Target, a Pseudomonas YafQ family toxin from a type II toxin-antitoxin system: MAKKPPKQAQNESPDPKRAALPRRVDYTAEFGKSWERHNRAGRSDMKAMREVMTMIWMGQPLPPSYRDHELRGEWEGTRECHVGGDFLLIYQATEREVVFVDLGTHSELFR

Starting nanobody: QVQLQESGGGLVQAGGSLRLSCAASGTDGDILYMGWYRQAPGKERELVASITLLGNTYYADSVKGRFTISRDNAKNTVYLQMNSLKPEDTAVYYCAVVIRLSPGIFSFDGYWGQGTQVTVSS

The site centered on the toxin's helix running from Lys47 to Met58 and the loop after it, which carries Gln60. The nanobody's CDR1, CDR2 and framework lay against this stretch, while CDR3 reached toward target Tyr27, Phe31 and Trp35 and the loop around Arg18. All structures and binding effects described here were computed, not measured. Numbering is sequential along each chain, with no antibody scheme. Each step mutated the baseline, the best design up to that point, which at first was the starting nanobody.

The first step, Y33L in CDR1, lowered predicted affinity. The tyrosine had lain across target Thr54, Met58 and Gln60, whereas leucine reached only Met58. Binder Leu32 and Tyr37 picked up some packing, but other contacts loosened as far away as CDR3. The smaller side chain probably could not span both the helix and the adjoining loop.

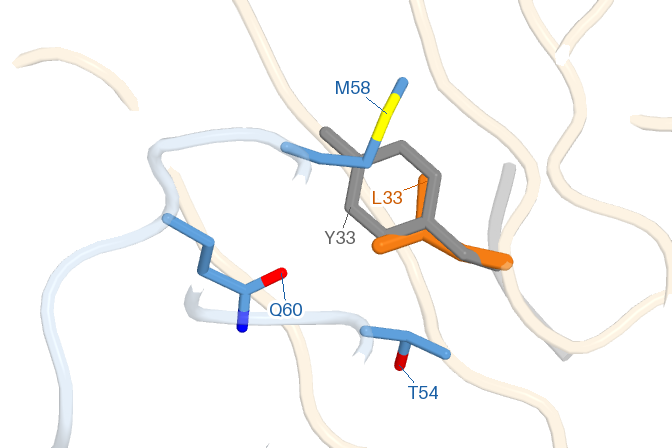
Y33L beside target Thr54, Met58 and Gln60, with the old side chain in gray, the new one in orange and target residues in blue. Only one of the repeated predictions is pictured each time, with dashes for its possible hydrogen bonds; the text goes by what most predictions agree on, which may be fewer bonds.

G55A, in CDR2, was predicted to be neutral. The glycine had only grazed target Glu51, and alanine made no lasting contact, so the added methyl apparently had little to act on. The baseline kept its glycine.

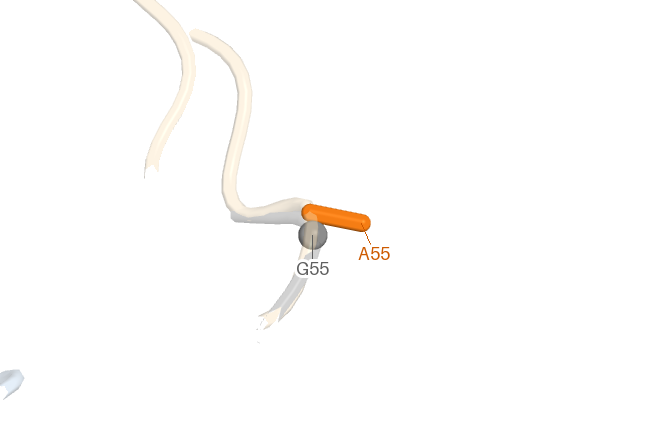
G55A, with no target residue near enough to be drawn.

With L32W/S50T, predicted affinity fell. In CDR1, Leu32 had just brushed target Thr54, and the tryptophan packed against Lys47 and Arg50. In CDR2, threonine preserved the serine's hydrogen bond to target Gln60. However, the pose moved, and binder Thr52 and Asn56 both came away from target Met55. The added bulk may have displaced CDR2, though the cost cannot be assigned to either mutation alone.

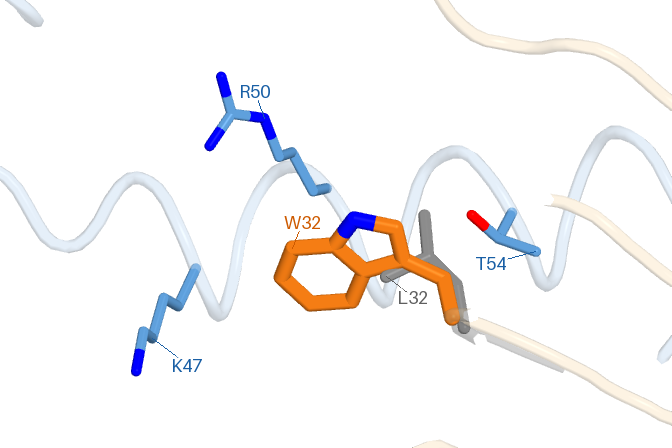
L32W with target Lys47, Arg50 and Thr54.

D109Q in CDR3 was predicted to be harmless, but offered no gain and was not kept. The aspartate had formed a salt bridge with target Arg18, and the uncharged glutamine gave this up for a glancing contact with Trp57. The ion pair seems to have been worth little, as is common where water competes for both charges.

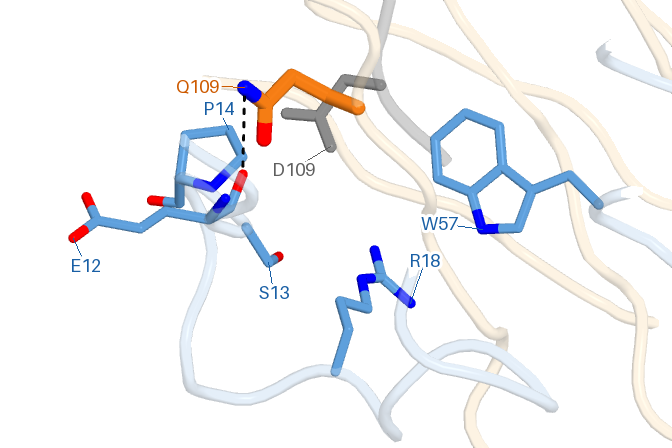
D109Q with target Arg18 and Trp57, and the stretch from Glu12 to Pro14.

The pair Y58N/I105L also left predicted affinity about where it was. In CDR2, Tyr58 had packed on target Gln60 and Pro61, and asparagine retained only Gln60. In CDR3, leucine stayed on target Tyr27 and Trp35, as isoleucine had, while exchanging Phe31 for Gly32. Binder Tyr37 lost its hydrogen bond to the backbone of target Met58. These changes may have been small or may have offset one another, and neither mutation was retained.

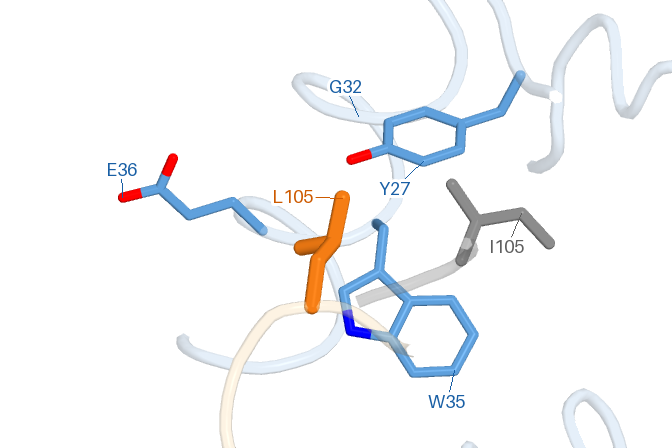
I105L with target Tyr27, Gly32, Trp35 and Glu36, the old binder overlaid on the new pose.

Next came G110Y in CDR3, which was predicted to be neutral. Where glycine had skimmed target Arg18 and Trp57, the tyrosine packed against Leu21, Trp57 and Met58. An aromatic ring suits such a hydrophobic patch, and the contacts do not explain why it brought no benefit. The baseline stayed as it was.

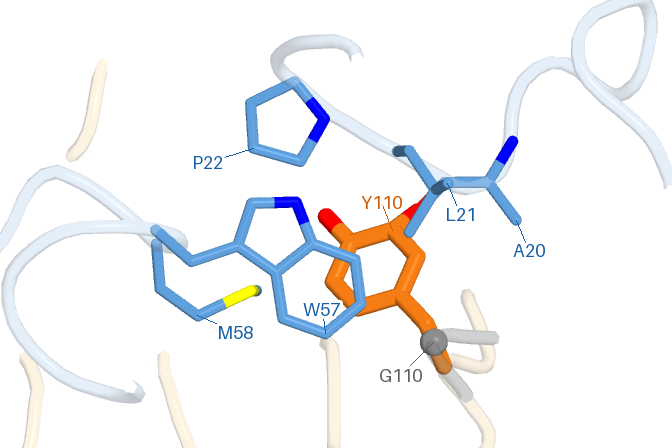
G110Y among target Ala20, Leu21, Pro22, Trp57 and Met58.

F106E, also in CDR3, made no appreciable difference to predicted affinity. The phenylalanine had rested on target Tyr27, while glutamate found no stable partner. In this pose the ring evidently contributed little, and the charge could presumably remain in solvent. Phe106 stayed.

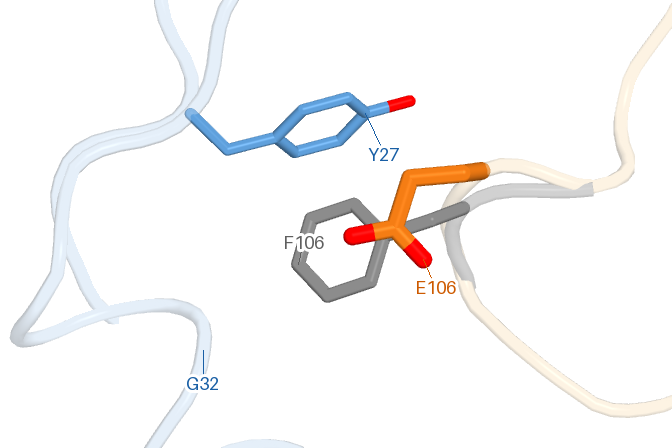
F106E near target Tyr27 and Gly32.

At the end of CDR3, Y111Q was predicted to be harmless. The tyrosine's packing on target Arg18 disappeared, and glutamine put nothing in its place. Together with D109Q, this suggested that Arg18 was peripheral to the interface. The mutation was not carried forward.

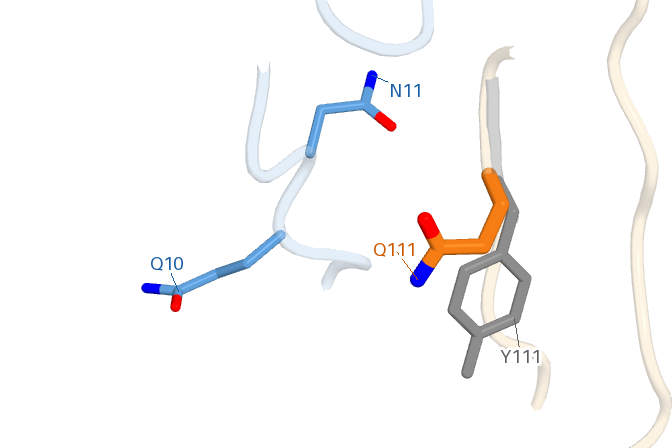
Y111Q near target Gln10 and Asn11, the old binder overlaid on the new pose.

Y33P returned to CDR1 and was predicted to be deleterious. Proline still touched target Thr54 and Met58 but fell short of Gln60, and binder Val98 lost its own packing on Thr54 and Met58. Proline also constrains the backbone, but the simpler reading covers leucine too: both replacements lacked the tyrosine's reach to Gln60, and both loosened Val98.

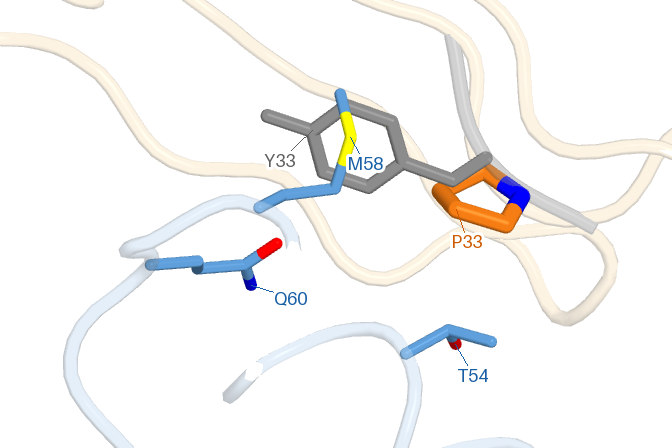
Y33P with target Thr54, Met58 and Gln60.

Predicted affinity rose with D30E/F108R, which became the new baseline. Position 30 in CDR1 had no persistent target contact as either acid. In CDR3, Phe108 had packed on target Arg50 and Trp57, whereas arginine lay along Val25 and Tyr27 and formed a salt bridge with Asp26. The pose shifted, bringing binder Tyr37 onto target Leu21. Arginine suits that strand, offering an aliphatic stem for packing and a charge for the aspartate, but the two mutations arrived together and the gain belongs to the pair.

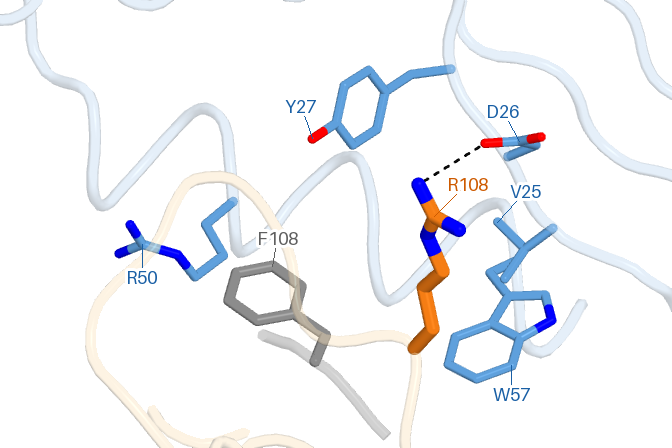
F108R with target Val25, Asp26, Tyr27, Arg50 and Trp57.

On this baseline, V98F at the base of CDR3 was predicted to be harmful. Valine had fitted against target Thr54, Trp57 and Met58. Phenylalanine kept only Trp57 and reached toward Leu21, and the nanobody moved. Binder Tyr37 lost its backbone hydrogen bond to target Met58, and binder Leu47 left Gln60. The ring was probably too large for a space that valine already filled.

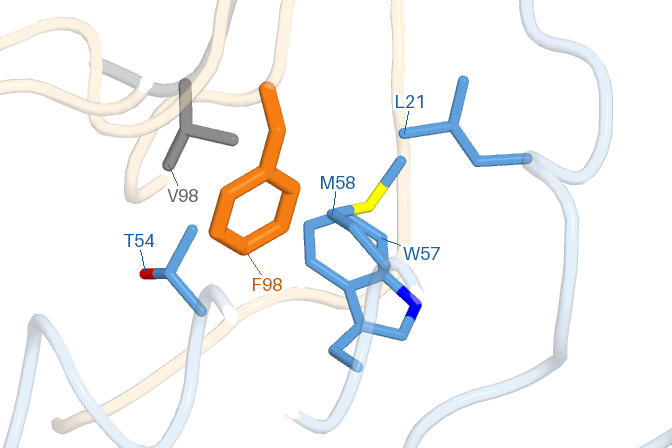
V98F with target Leu21, Thr54, Trp57 and Met58.

Predicted affinity was lower with T57P/G110R. Position 57 in CDR2 stayed at the margin of target Gln60 either way. Arg110, replacing a glycine that made almost no contact, packed on target Pro22, Trp57 and Met58 and hydrogen-bonded to the Arg23 backbone. Yet the pose changed, separating binder Arg108 from target Asp26 and binder Tyr37 from target Leu21. Since tyrosine had been tolerated at 110 on the earlier baseline, bulk alone is an unconvincing cause. The new charge or the proline's backbone restraint could have been responsible.

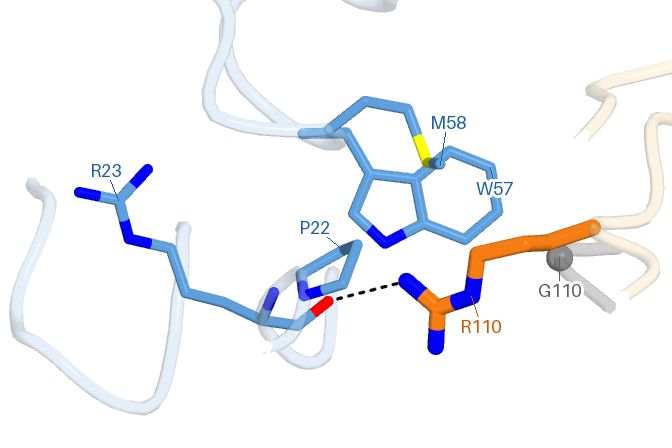
G110R with target Pro22, Arg23, Trp57 and Met58.

S50A in CDR2 made predicted affinity fall sharply. Removing the hydroxyl abolished the hydrogen bond to target Gln60, leaving alanine in faint contact with Met58. The pose shifted, and binder Tyr37, Leu47 and Val98 lost contacts with target Met58, Gln60 and Thr54, respectively. This small polar group appears to have held the surrounding interface in register. Threonine had kept the bond earlier, though in a pair that lowered predicted affinity.

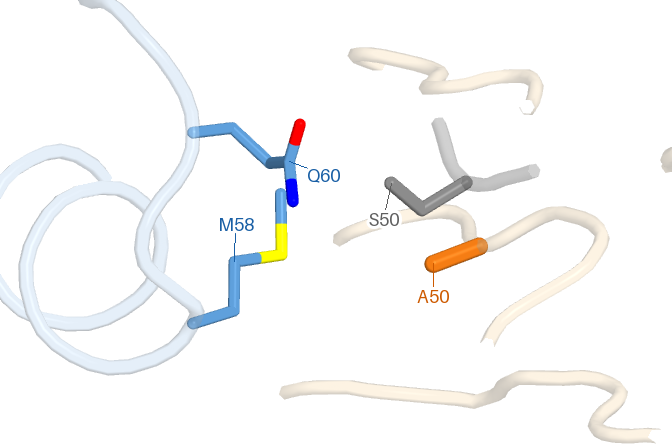
S50A beside target Met58 and Gln60.

G104D, near the tip of CDR3, was predicted to be neutral and was set aside. Glycine had been in marginal contact with target Arg50, and the aspartate residue made a backbone hydrogen bond to Trp35. Its carboxylate found no partner, which may be why the new charge mattered so little.

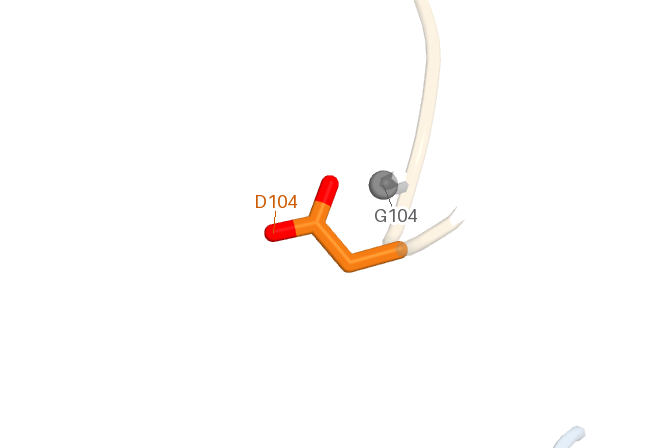
G104D, with no target residue within drawing range.

Combining Y58N/R108A left predicted affinity essentially unchanged. Asn58 again kept target Gln60 and lost Pro61. Alanine at 108 gave up the strand from Val25 to Tyr27, salt bridge included, and settled on target Trp57. In the altered pose, binder Asp109 paired with target Arg18 again, while binder Tyr37 lost contacts. The Asp26 salt bridge therefore looked dispensable, at least when CDR3 could rearrange. The baseline was retained.

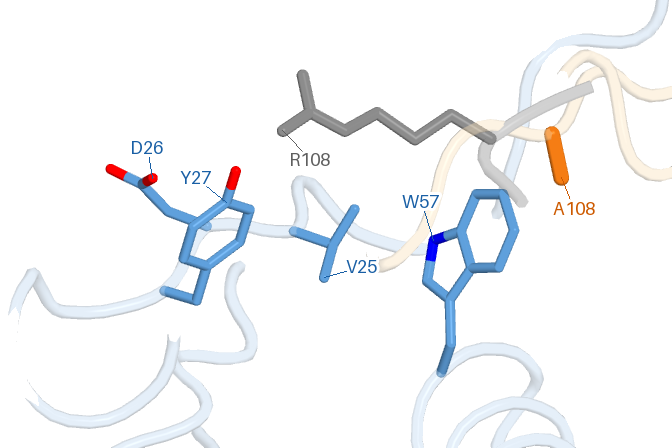
R108A with target Val25, Asp26, Tyr27 and Trp57.

L54Y/R100Y was predicted to be harmless, with no advantage to carry forward. In CDR2, Tyr54 packed on target Lys47 and Glu51 as leucine had, and added a backbone hydrogen bond to Glu51. In CDR3, Tyr100 replaced an arginine lying close to the like-charged target Arg50, and hydrogen-bonded to that residue. Both changes looked chemically favorable, so the contacts leave the flat result unexplained.

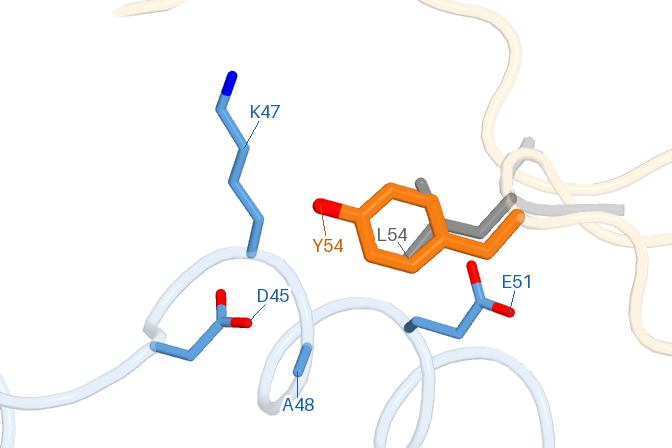
L54Y with target Asp45, Lys47, Ala48 and Glu51.

F106M in CDR3 was predicted to be beneficial and joined the baseline. By this stage Phe106 lay against target Val25, Met53 and Phe100, a more hydrophobic setting than when glutamate was tried. Methionine kept Val25 and Phe100 and traded Met53 for Tyr27. Around it, binder Pro103 packed on target Tyr27, and the backbones of binder Gly104 and Arg100 hydrogen-bonded to target Tyr27 and Arg50, respectively. The flexible side chain plausibly let the loop seat better, even though binder Arg108 lost its salt bridge to target Asp26.

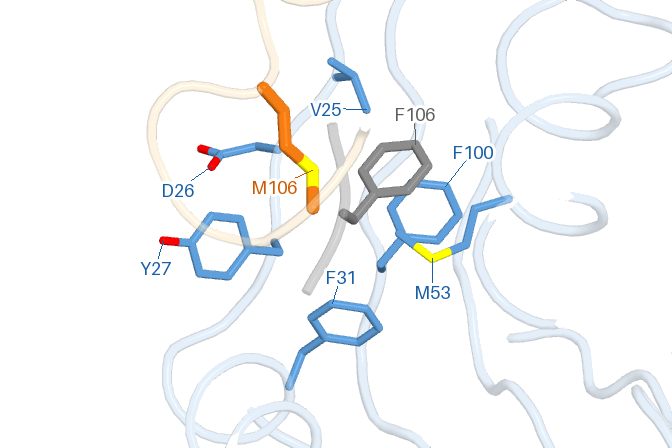
F106M with target Val25, Asp26, Tyr27, Phe31, Met53 and Phe100, the old binder overlaid on the new pose.

Y58N, now made by itself, lowered predicted affinity. As before, asparagine held target Gln60 but not Pro61. The pose moved, binder Tyr33 left Gln60, and binder Tyr37 lost both its packing and its hydrogen bond to target Met58. The ring probably helped brace the nanobody against this loop. In the earlier neutral steps, the accompanying mutations may have masked a cost, or those baselines may have depended less on the ring.

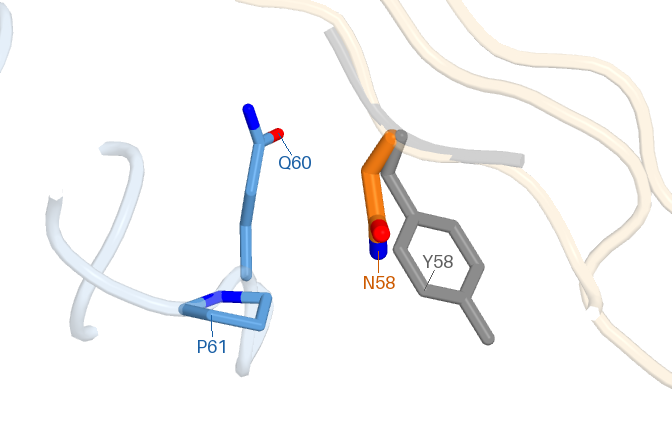
Y58N with target Gln60 and Pro61, the old binder overlaid on the new pose.

With L54D/G104S, predicted affinity was much lower. Leu54 had packed on target Lys47 and Glu51 and made a backbone hydrogen bond to Glu51. Aspartate gained a salt bridge to Lys47, but lost that hydrogen bond and put a negative charge beside Glu51. Ser104 kept the glycine's backbone bond to target Tyr27, although binder Arg100 lost its bond to target Arg50. Repulsion at Glu51 is the likelier cause, since uncharged Tyr54 and, separately, Asp104 had been tolerated on the previous baseline, but this step did not separate the two mutations.

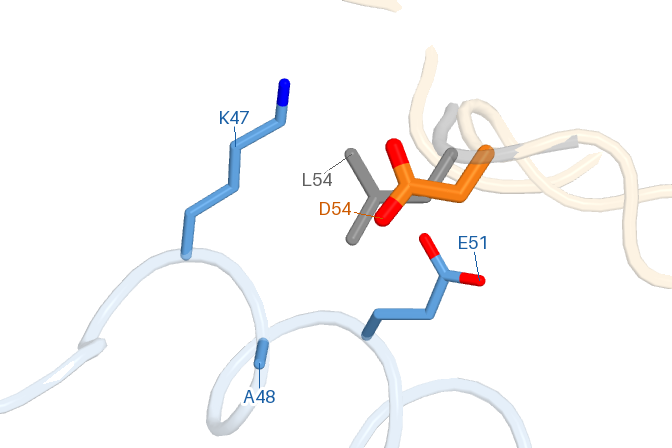
L54D with target Lys47, Ala48 and Glu51.

The best design overall carried D30E/F106M/F108R. Its modelled interface was confident, and its predicted affinity was far higher than that of the starting nanobody.

Its sequence: QVQLQESGGGLVQAGGSLRLSCAASGTDGEILYMGWYRQAPGKERELVASITLLGNTYYADSVKGRFTISRDNAKNTVYLQMNSLKPEDTAVYYCAVVIRLSPGIMSRDGYWGQGTQVTVSS

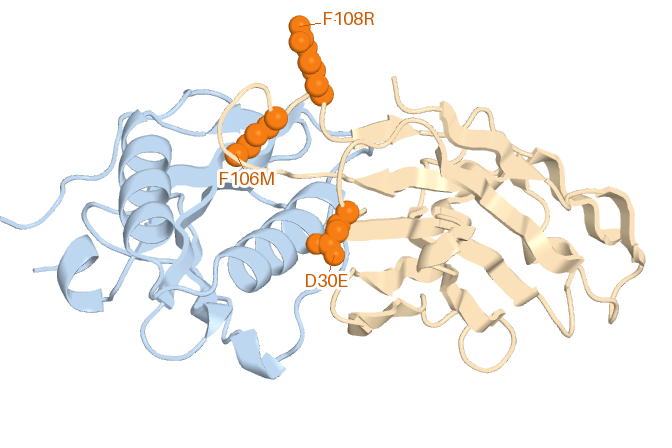
The final complex, with the target in pale blue, the binder in pale orange and side chains that differ from the start as orange spheres.

The predictions favored a binder anchored around target Thr54, Trp57, Met58 and Gln60. That meant a small hydroxyl side chain at binder position 50 to hydrogen-bond with Gln60, tyrosine at 33 to span helix and loop, and a compact hydrophobic residue such as valine at 98. In the best design, Tyr58 was also preferred against target Gln60 and Pro61. Framework Tyr37 was never mutated, but its hydrogen bond to the target's Met58 backbone was lost in several unfavorable steps, as well as in some neutral ones.

Beside target Glu51, which accepted hydrogen bonds from binder Thr52 and Asn56, the predictions favored an uncharged packing residue at 54. Against target Val25, Tyr27 and Phe100, they favored a flexible hydrophobic side chain at 106, with methionine ahead of phenylalanine. Glu30 and Arg108 were predicted to be helpful as a pair, though neither held a steady target contact in the best design, and salt bridges to target Arg18 and Asp26 appeared expendable. The changes to avoid, by these predictions, were removing the hydroxyl at 50, shrinking 33 or 58, crowding 98 and, probably, placing an acid next to target Glu51.